Engineer: The target is a bacterial YlxP-like protein: MINRDGAVYVGVLECDVLLGAVGSLKQKRAIIRPVLARLRRLDVAATEAGDPDRHRRALIAIATVAGDPAAVQRVLDTCERQIVGEVEFEVLSTRRRVVGAHDE

The starting antibody Fv, numbered sequentially along each chain, is: VH: QVQLVQSGAEVKKPGSSVKVSCKASGYTFEYYDMSWVRQAPGQGLEWMGRIIVRIGITNYAQKFQGRVTITADKSTSTAYMELSSLRSEDTAVYYCARPDPSAGNGRALSYWGQGTTVTVSS VL: QSVLTQPPSASGTPGQRVTISCSGSSSNIGSDGVNWYQQLPGTAPKLLIYDDDKRDRGVPDRFSGSKSGTSASLAISGLQSEDEADYYCAAFDENLRENVFGGGIKLTVL

Analyst: Every structure and binding outcome here comes from prediction, not measurement.

Engineer: With H: and L: marking the binder's heavy and light chains, and target residues unprefixed, what does H:Y31F+L:E94Q do?

Analyst: Predicted binding is much weaker. In CDR-H1, H:F31 lacks the tyrosine hydroxyl but still lies against Q73 and R96, and adds R97. In CDR-L3, neutral L:Q94 gives up salt bridges to R54 and R57 and rests on L18. Elsewhere, H:R54 loses its bridge to E80. The lost charge pairs are a plausible cause, though the two mutations are not separated.

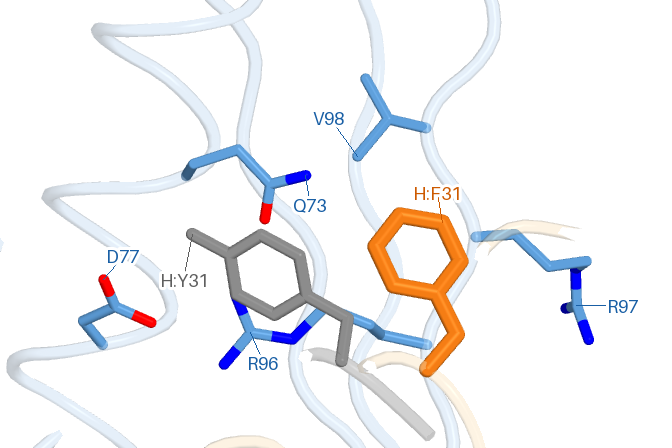
H:Y31F near Q73, R96 and R97, with the old side chain gray, the new one orange and target residues blue. Throughout, dashed lines are the polar contacts of just the one model drawn; only those that persist from model to model count as bonds in the text.

Engineer: How about H:D33T+H:R54K, in CDR-H1 and CDR-H2?

Analyst: It underperforms the incumbent, still the starting design, by a wide margin in silico. H:R54 bridges both D77 and E80 on the target's helix, whereas lysine pairs only with D77. H:D33 grazes T94, and threonine grazes S93 instead. Arginine's broad charged tip may span the two acids better, but either mutation could be responsible.

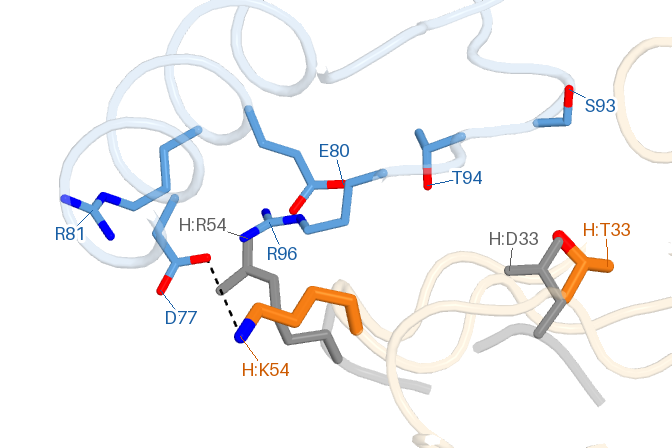
H:D33T+H:R54K with target residues D77, E80, S93 and T94.

Engineer: And H:D33H+H:R54E at the same positions?

Analyst: That is computed to be highly unfavorable. The variant has no reliable placement on the target, so its contacts are unknown. A glutamate facing D77 and E80 would be expected to repel them, and histidine may add trouble of its own.

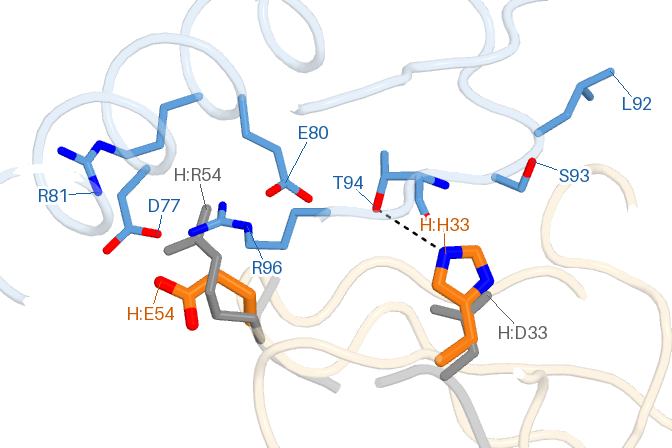
H:D33H+H:R54E, shown with D77, E80, L92 and T94.

Engineer: What happens with H:D33P alone?

Analyst: The modelled interaction gets far weaker, and the binding geometry becomes uncertain. The aspartate's marginal contact with T94 does not explain so large an effect. Proline restricts the backbone and removes an amide hydrogen, so it may distort CDR-H1.

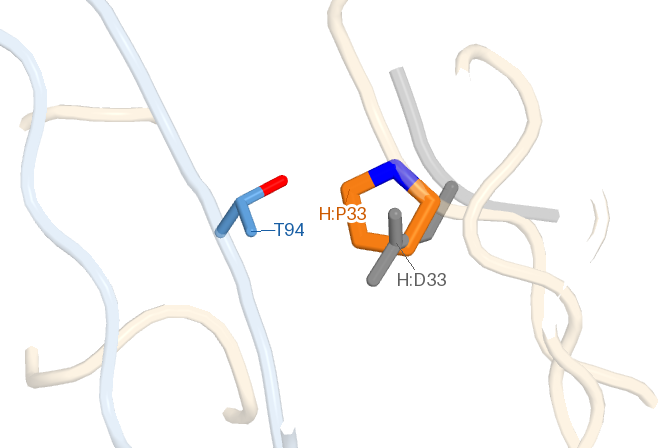
H:D33P beside target T94.

Engineer: What does H:R54S+H:S102E give, with the second mutation in CDR-H3?

Analyst: Predicted binding is weaker. H:S54 offers a hydrogen bond to E80 in place of arginine's salt bridges to D77 and E80. H:E102 only brushes R95, as the serine did, so its new charge finds no firm partner. The loss at the helix seems the likelier cause.

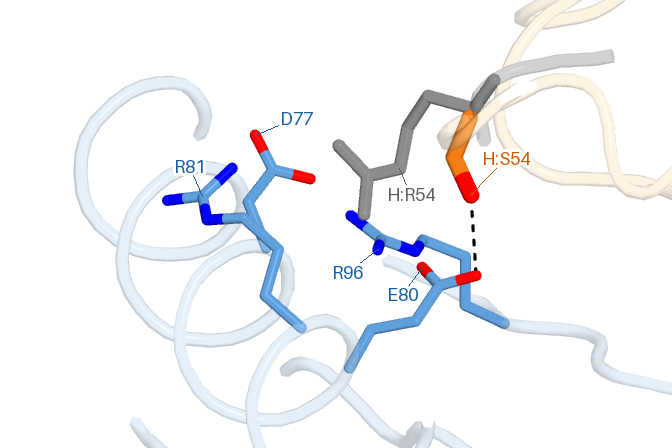
H:R54S among D77, E80, R81 and R96.

Engineer: How does L:F92P in CDR-L3 fare?

Analyst: It is predicted to destabilize the complex severely. The original ring covers target L92, a hydrophobic strand residue, and the proline variant cannot be positioned with confidence. Proline probably sacrifices that nonpolar contact and may also reshape the loop.

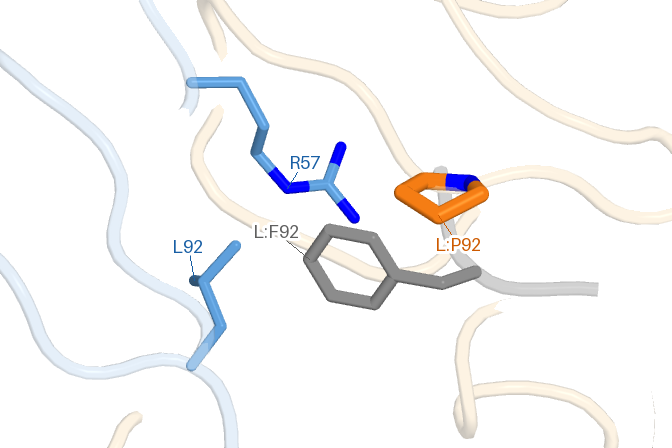
L:F92P with target R57 and L92.

Engineer: Suppose the step is H:D33R+L:D32E, which brings in CDR-L1.

Analyst: The pair underperforms badly in silico. L:D32 forms a salt bridge with R57 in the incumbent, but the variant's contacts are too uncertain to read. Glutamate keeps the charge with a longer reach, while H:R33 reverses a charge and adds bulk near T94. The latter is the more drastic change, but the blame cannot be assigned.

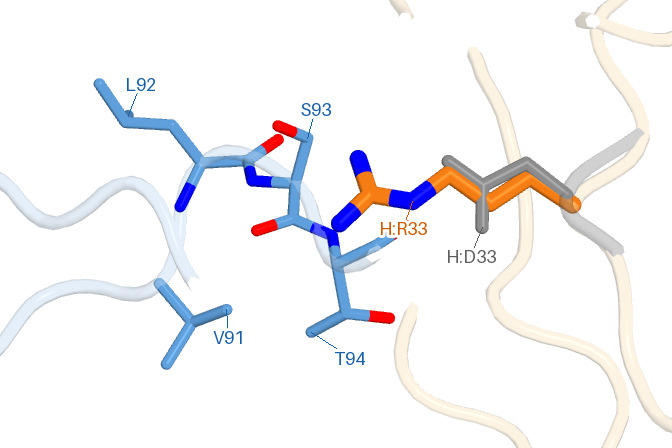
H:D33R laid onto the earlier design's pose, beside V91, L92, S93 and T94.

Engineer: What about H:Y31F+H:R54Q?

Analyst: Predicted binding is much weaker. H:F31 extends its packing to R97 and V98 and makes a backbone hydrogen bond with R96, while H:D33 gains a hydrogen bond to T94. However, H:Q54 only touches and hydrogen-bonds D77, with no salt bridge. This suggests that the added contacts cannot make up for losing the positive charge at the helix.

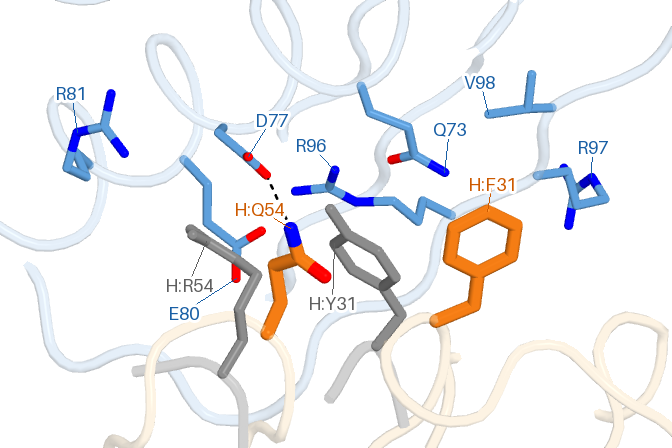
H:Y31F+H:R54Q with D77, E80, R96, R97 and V98.

Engineer: H:I52L+L:R97K makes conservative changes in CDR-H2 and CDR-L3. What is the result?

Analyst: It is computed to be unfavorable, and the mutated residues' contacts do not show why. H:L52 stays at the fringe of V91 and T94, and L:K97 keeps the packing on L18 and the salt bridge to E90. H:R54 does lose its bridge to E80, so the cost may be indirect.

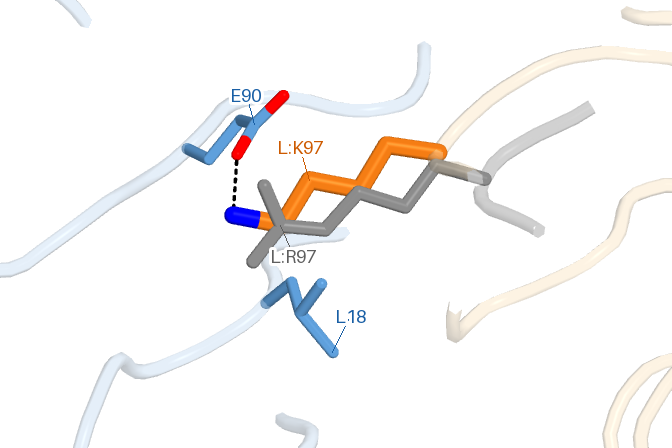
L:R97K next to L18 and E90.

Engineer: Where does H:Y31F+L:E94Y land?

Analyst: The modelled interaction gets much weaker, with no dependable arrangement of the complex. Tyrosine replaces the acid that paired with target R54 and R57 with a bulky neutral ring. That echoes the first step, although both also carry H:Y31F, so neither isolates L:E94.

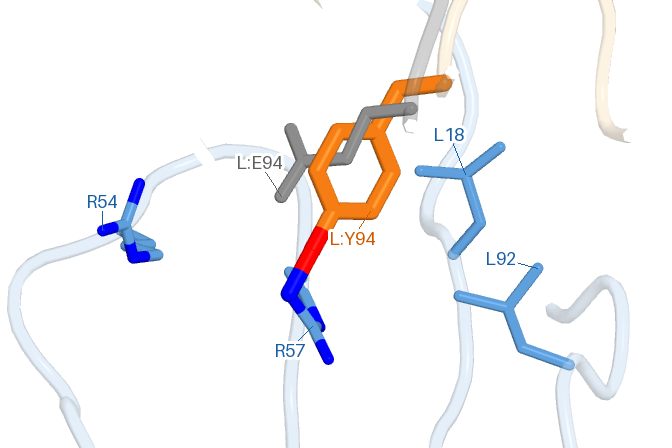
L:E94Y with target L18, R54, R57 and L92.

Engineer: And H:R54P+H:A103T, in CDR-H2 and CDR-H3?

Analyst: It underperforms the incumbent in silico. Proline abandons the salt bridges to the helix and scarcely reaches E80. H:T103 is as peripheral to R95 as the alanine was. H:I57 picks up V84, but that apparently does not compensate.

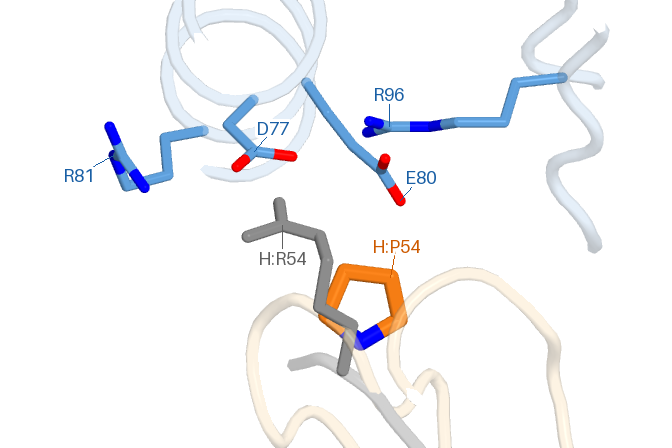
H:R54P near D77, E80, R81 and R96.

Engineer: What does L:D32K do by itself?

Analyst: It is predicted to destabilize the complex greatly, leaving no trustworthy pose. An acid paired with R57 becomes a base near target R54 and R57, so repulsion may compound the lost salt bridge.

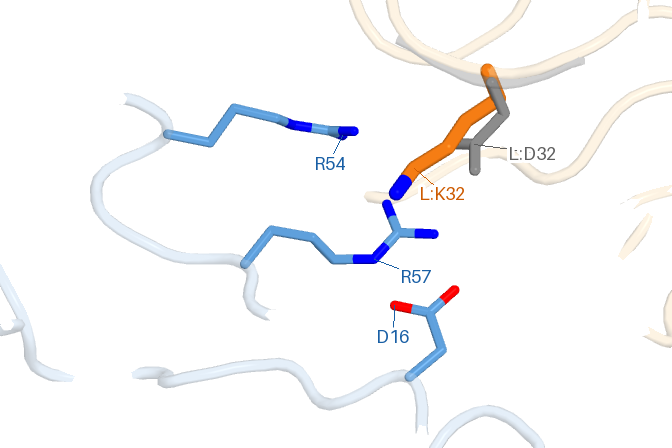
L:D32K laid onto the earlier design's pose, with target D16, R54 and R57.

Engineer: How does L:R97Y compare?

Analyst: Predicted binding is weaker. Tyrosine retains the contact with L18 but loses both the packing and the salt bridge with E90. Arginine appears to suit this site because it offers a nonpolar stem to the leucine and a charge to the acid.

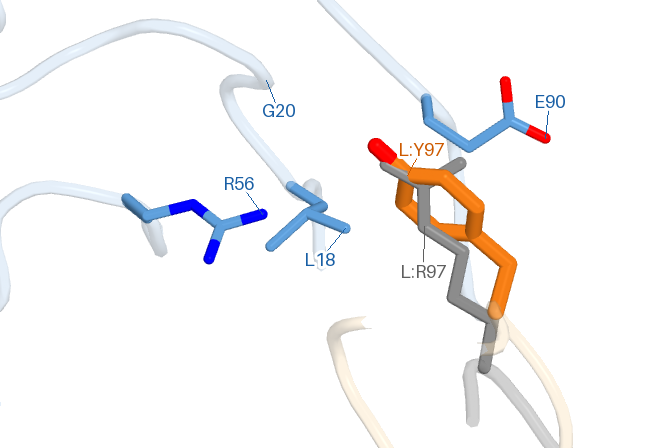
L:R97Y with L18, G20, R56 and E90.

Engineer: What about a small neutral residue, with L:D32S?

Analyst: That is computed to be strongly unfavorable, and the binder's placement is again uncertain. Serine adds neither bulk nor positive charge, so repulsion cannot be the whole story at this position. Both single mutations remove the acid that pairs with R57, which is the simplest shared explanation.

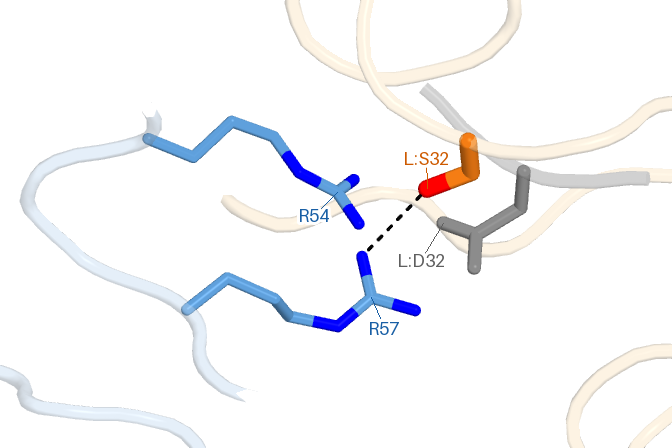
L:D32S beside target R54 and R57.

Engineer: What comes of H:P101D in CDR-H3?

Analyst: Predicted binding is essentially unchanged, and the incumbent stays. Proline lies against R95 and hydrogen-bonds to it through its backbone, whereas aspartate hardly touches it. Those contacts may be dispensable, or general charge attraction may offset their loss.

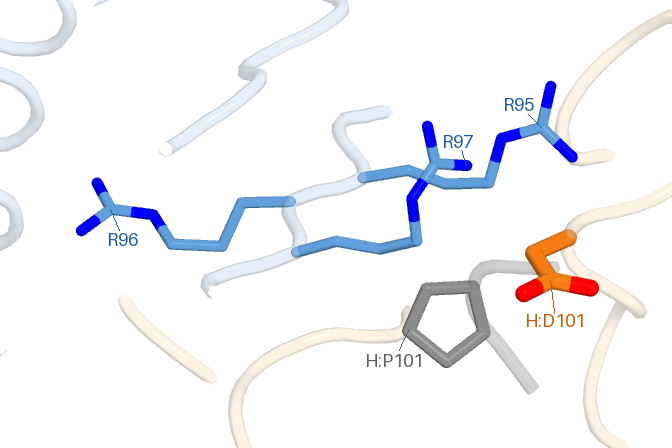
H:P101D alongside R95, R96 and R97.

Engineer: And H:Y31F+H:P101E?

Analyst: It far outperforms the starting design in silico and becomes the incumbent. H:F31 keeps Q73 and R96, adds R97 and V98, and forms a backbone-to-backbone hydrogen bond with R96. H:E101 trades proline's contacts for a light touch on E14 and R95. Nearby, H:Y32 settles against R95, and H:D33 meets S93 and hydrogen-bonds to the T94 backbone.

A closer fit of CDR-H1 along this strand may outweigh the salt bridges lost from H:R54 to E80 and from L:E94 to target R54. Neither mutation earns the credit alone: H:Y31F also appears in variants with much weaker predicted binding, and H:P101E is never isolated.

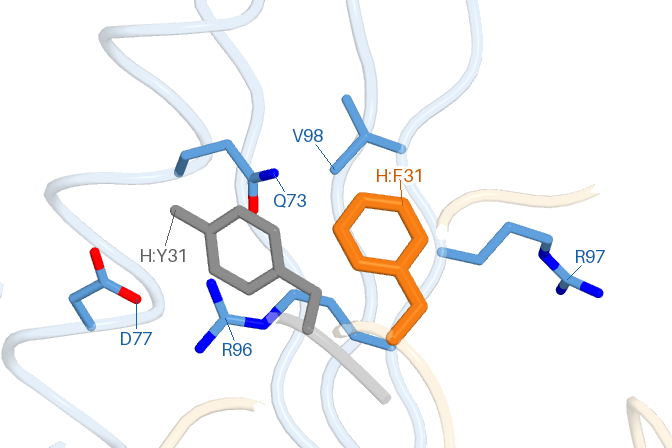
H:Y31F with Q73, R96, R97 and V98.

Engineer: With both mutations carried forward, what does H:G106L in CDR-H3 do?

Analyst: The modelled interaction gets stronger, making this the new incumbent. Glycine only skims S93 and R95, while leucine nestles against E14, L59, S93, T94 and R95. H:R107 gains a hydrogen bond to S93, although backbone hydrogen bonds from H:S102 to R95 and H:N105 to S93 disappear. Leucine probably helps by covering L59 and the nonpolar parts of its neighbors, a surface that glycine leaves open.

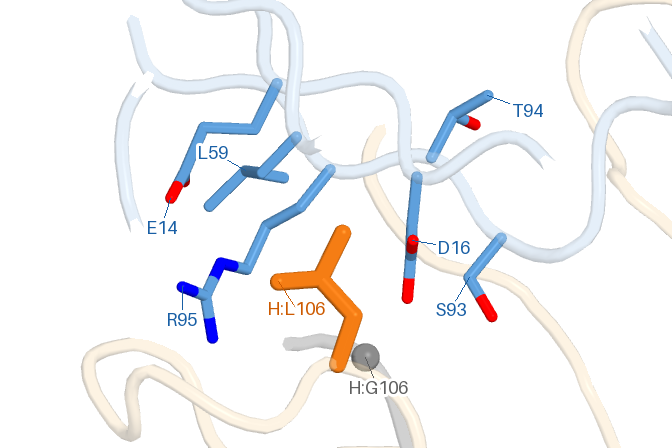
H:G106L with E14, L59, S93, T94 and R95.

Engineer: On that background, how does H:I52V+L:D32Y fare?

Analyst: Predicted binding is far weaker. In the incumbent, H:I52 sits against V91 and T94, and the shorter valine keeps only T94. L:D32 bridges both target R54 and R57, whereas tyrosine merely leans on R57. Losing that acid fits the earlier single mutations, though valine may contribute.

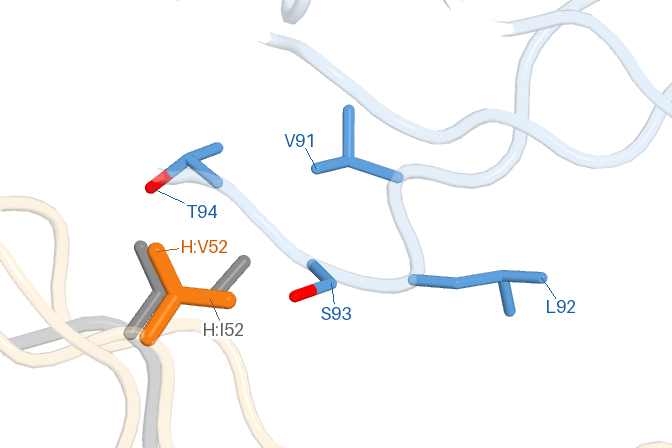
H:I52V beside V91, L92, S93 and T94.

Engineer: Which design is best overall?

Analyst: It is H:Y31F+H:P101E+H:G106L, with much stronger predicted binding than the start and a confidently modelled interface: VH: QVQLVQSGAEVKKPGSSVKVSCKASGYTFEFYDMSWVRQAPGQGLEWMGRIIVRIGITNYAQKFQGRVTITADKSTSTAYMELSSLRSEDTAVYYCARPDESAGNLRALSYWGQGTTVTVSS VL: QSVLTQPPSASGTPGQRVTISCSGSSSNIGSDGVNWYQQLPGTAPKLLIYDDDKRDRGVPDRFSGSKSGTSASLAISGLQSEDEADYYCAAFDENLRENVFGGGIKLTVL

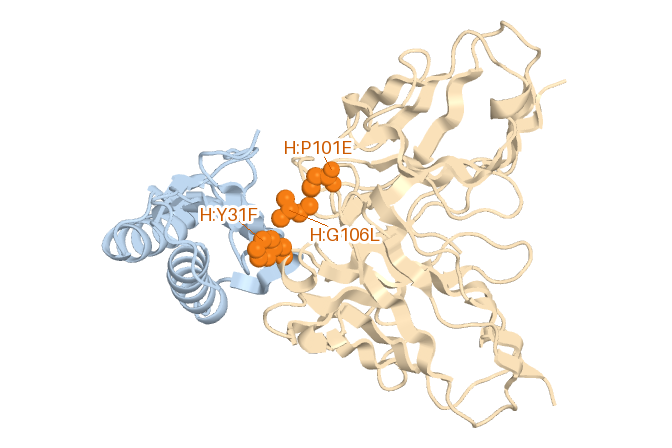
The whole final complex, with the target pale blue, the binder pale orange and side chains that differ from the start as orange spheres.

Engineer: What does this target want from a binder?

Analyst: The predictions favor close packing and backbone hydrogen bonds along the strand from E90 to V98. That means aromatic rings at H:F31 and L:F92, and aliphatic side chains at H:L106 and probably H:I52, with H:D33 and H:R50 bonding to the target's backbone. The leucine's benefit is shown by a single mutation, whereas H:F31 and H:E101 are supported only as a pair.

Around that strand, they favor complementary charges: an acid at L:D32 for target R54 and R57, a base at L:R97 for E90, and arginine at H:R54 for D77. The case for H:R54 is consistent but rests on paired mutations. H:R107 also pairs with D16, though it is never varied.

They disfavor removing or reversing the tested charges, and placing proline at H:D33 or L:F92. Other replacements of H:D33, and those of L:E94, also look risky. Added packing appears most useful where it covers open surface while D77, R57 and E90 keep their charged partners.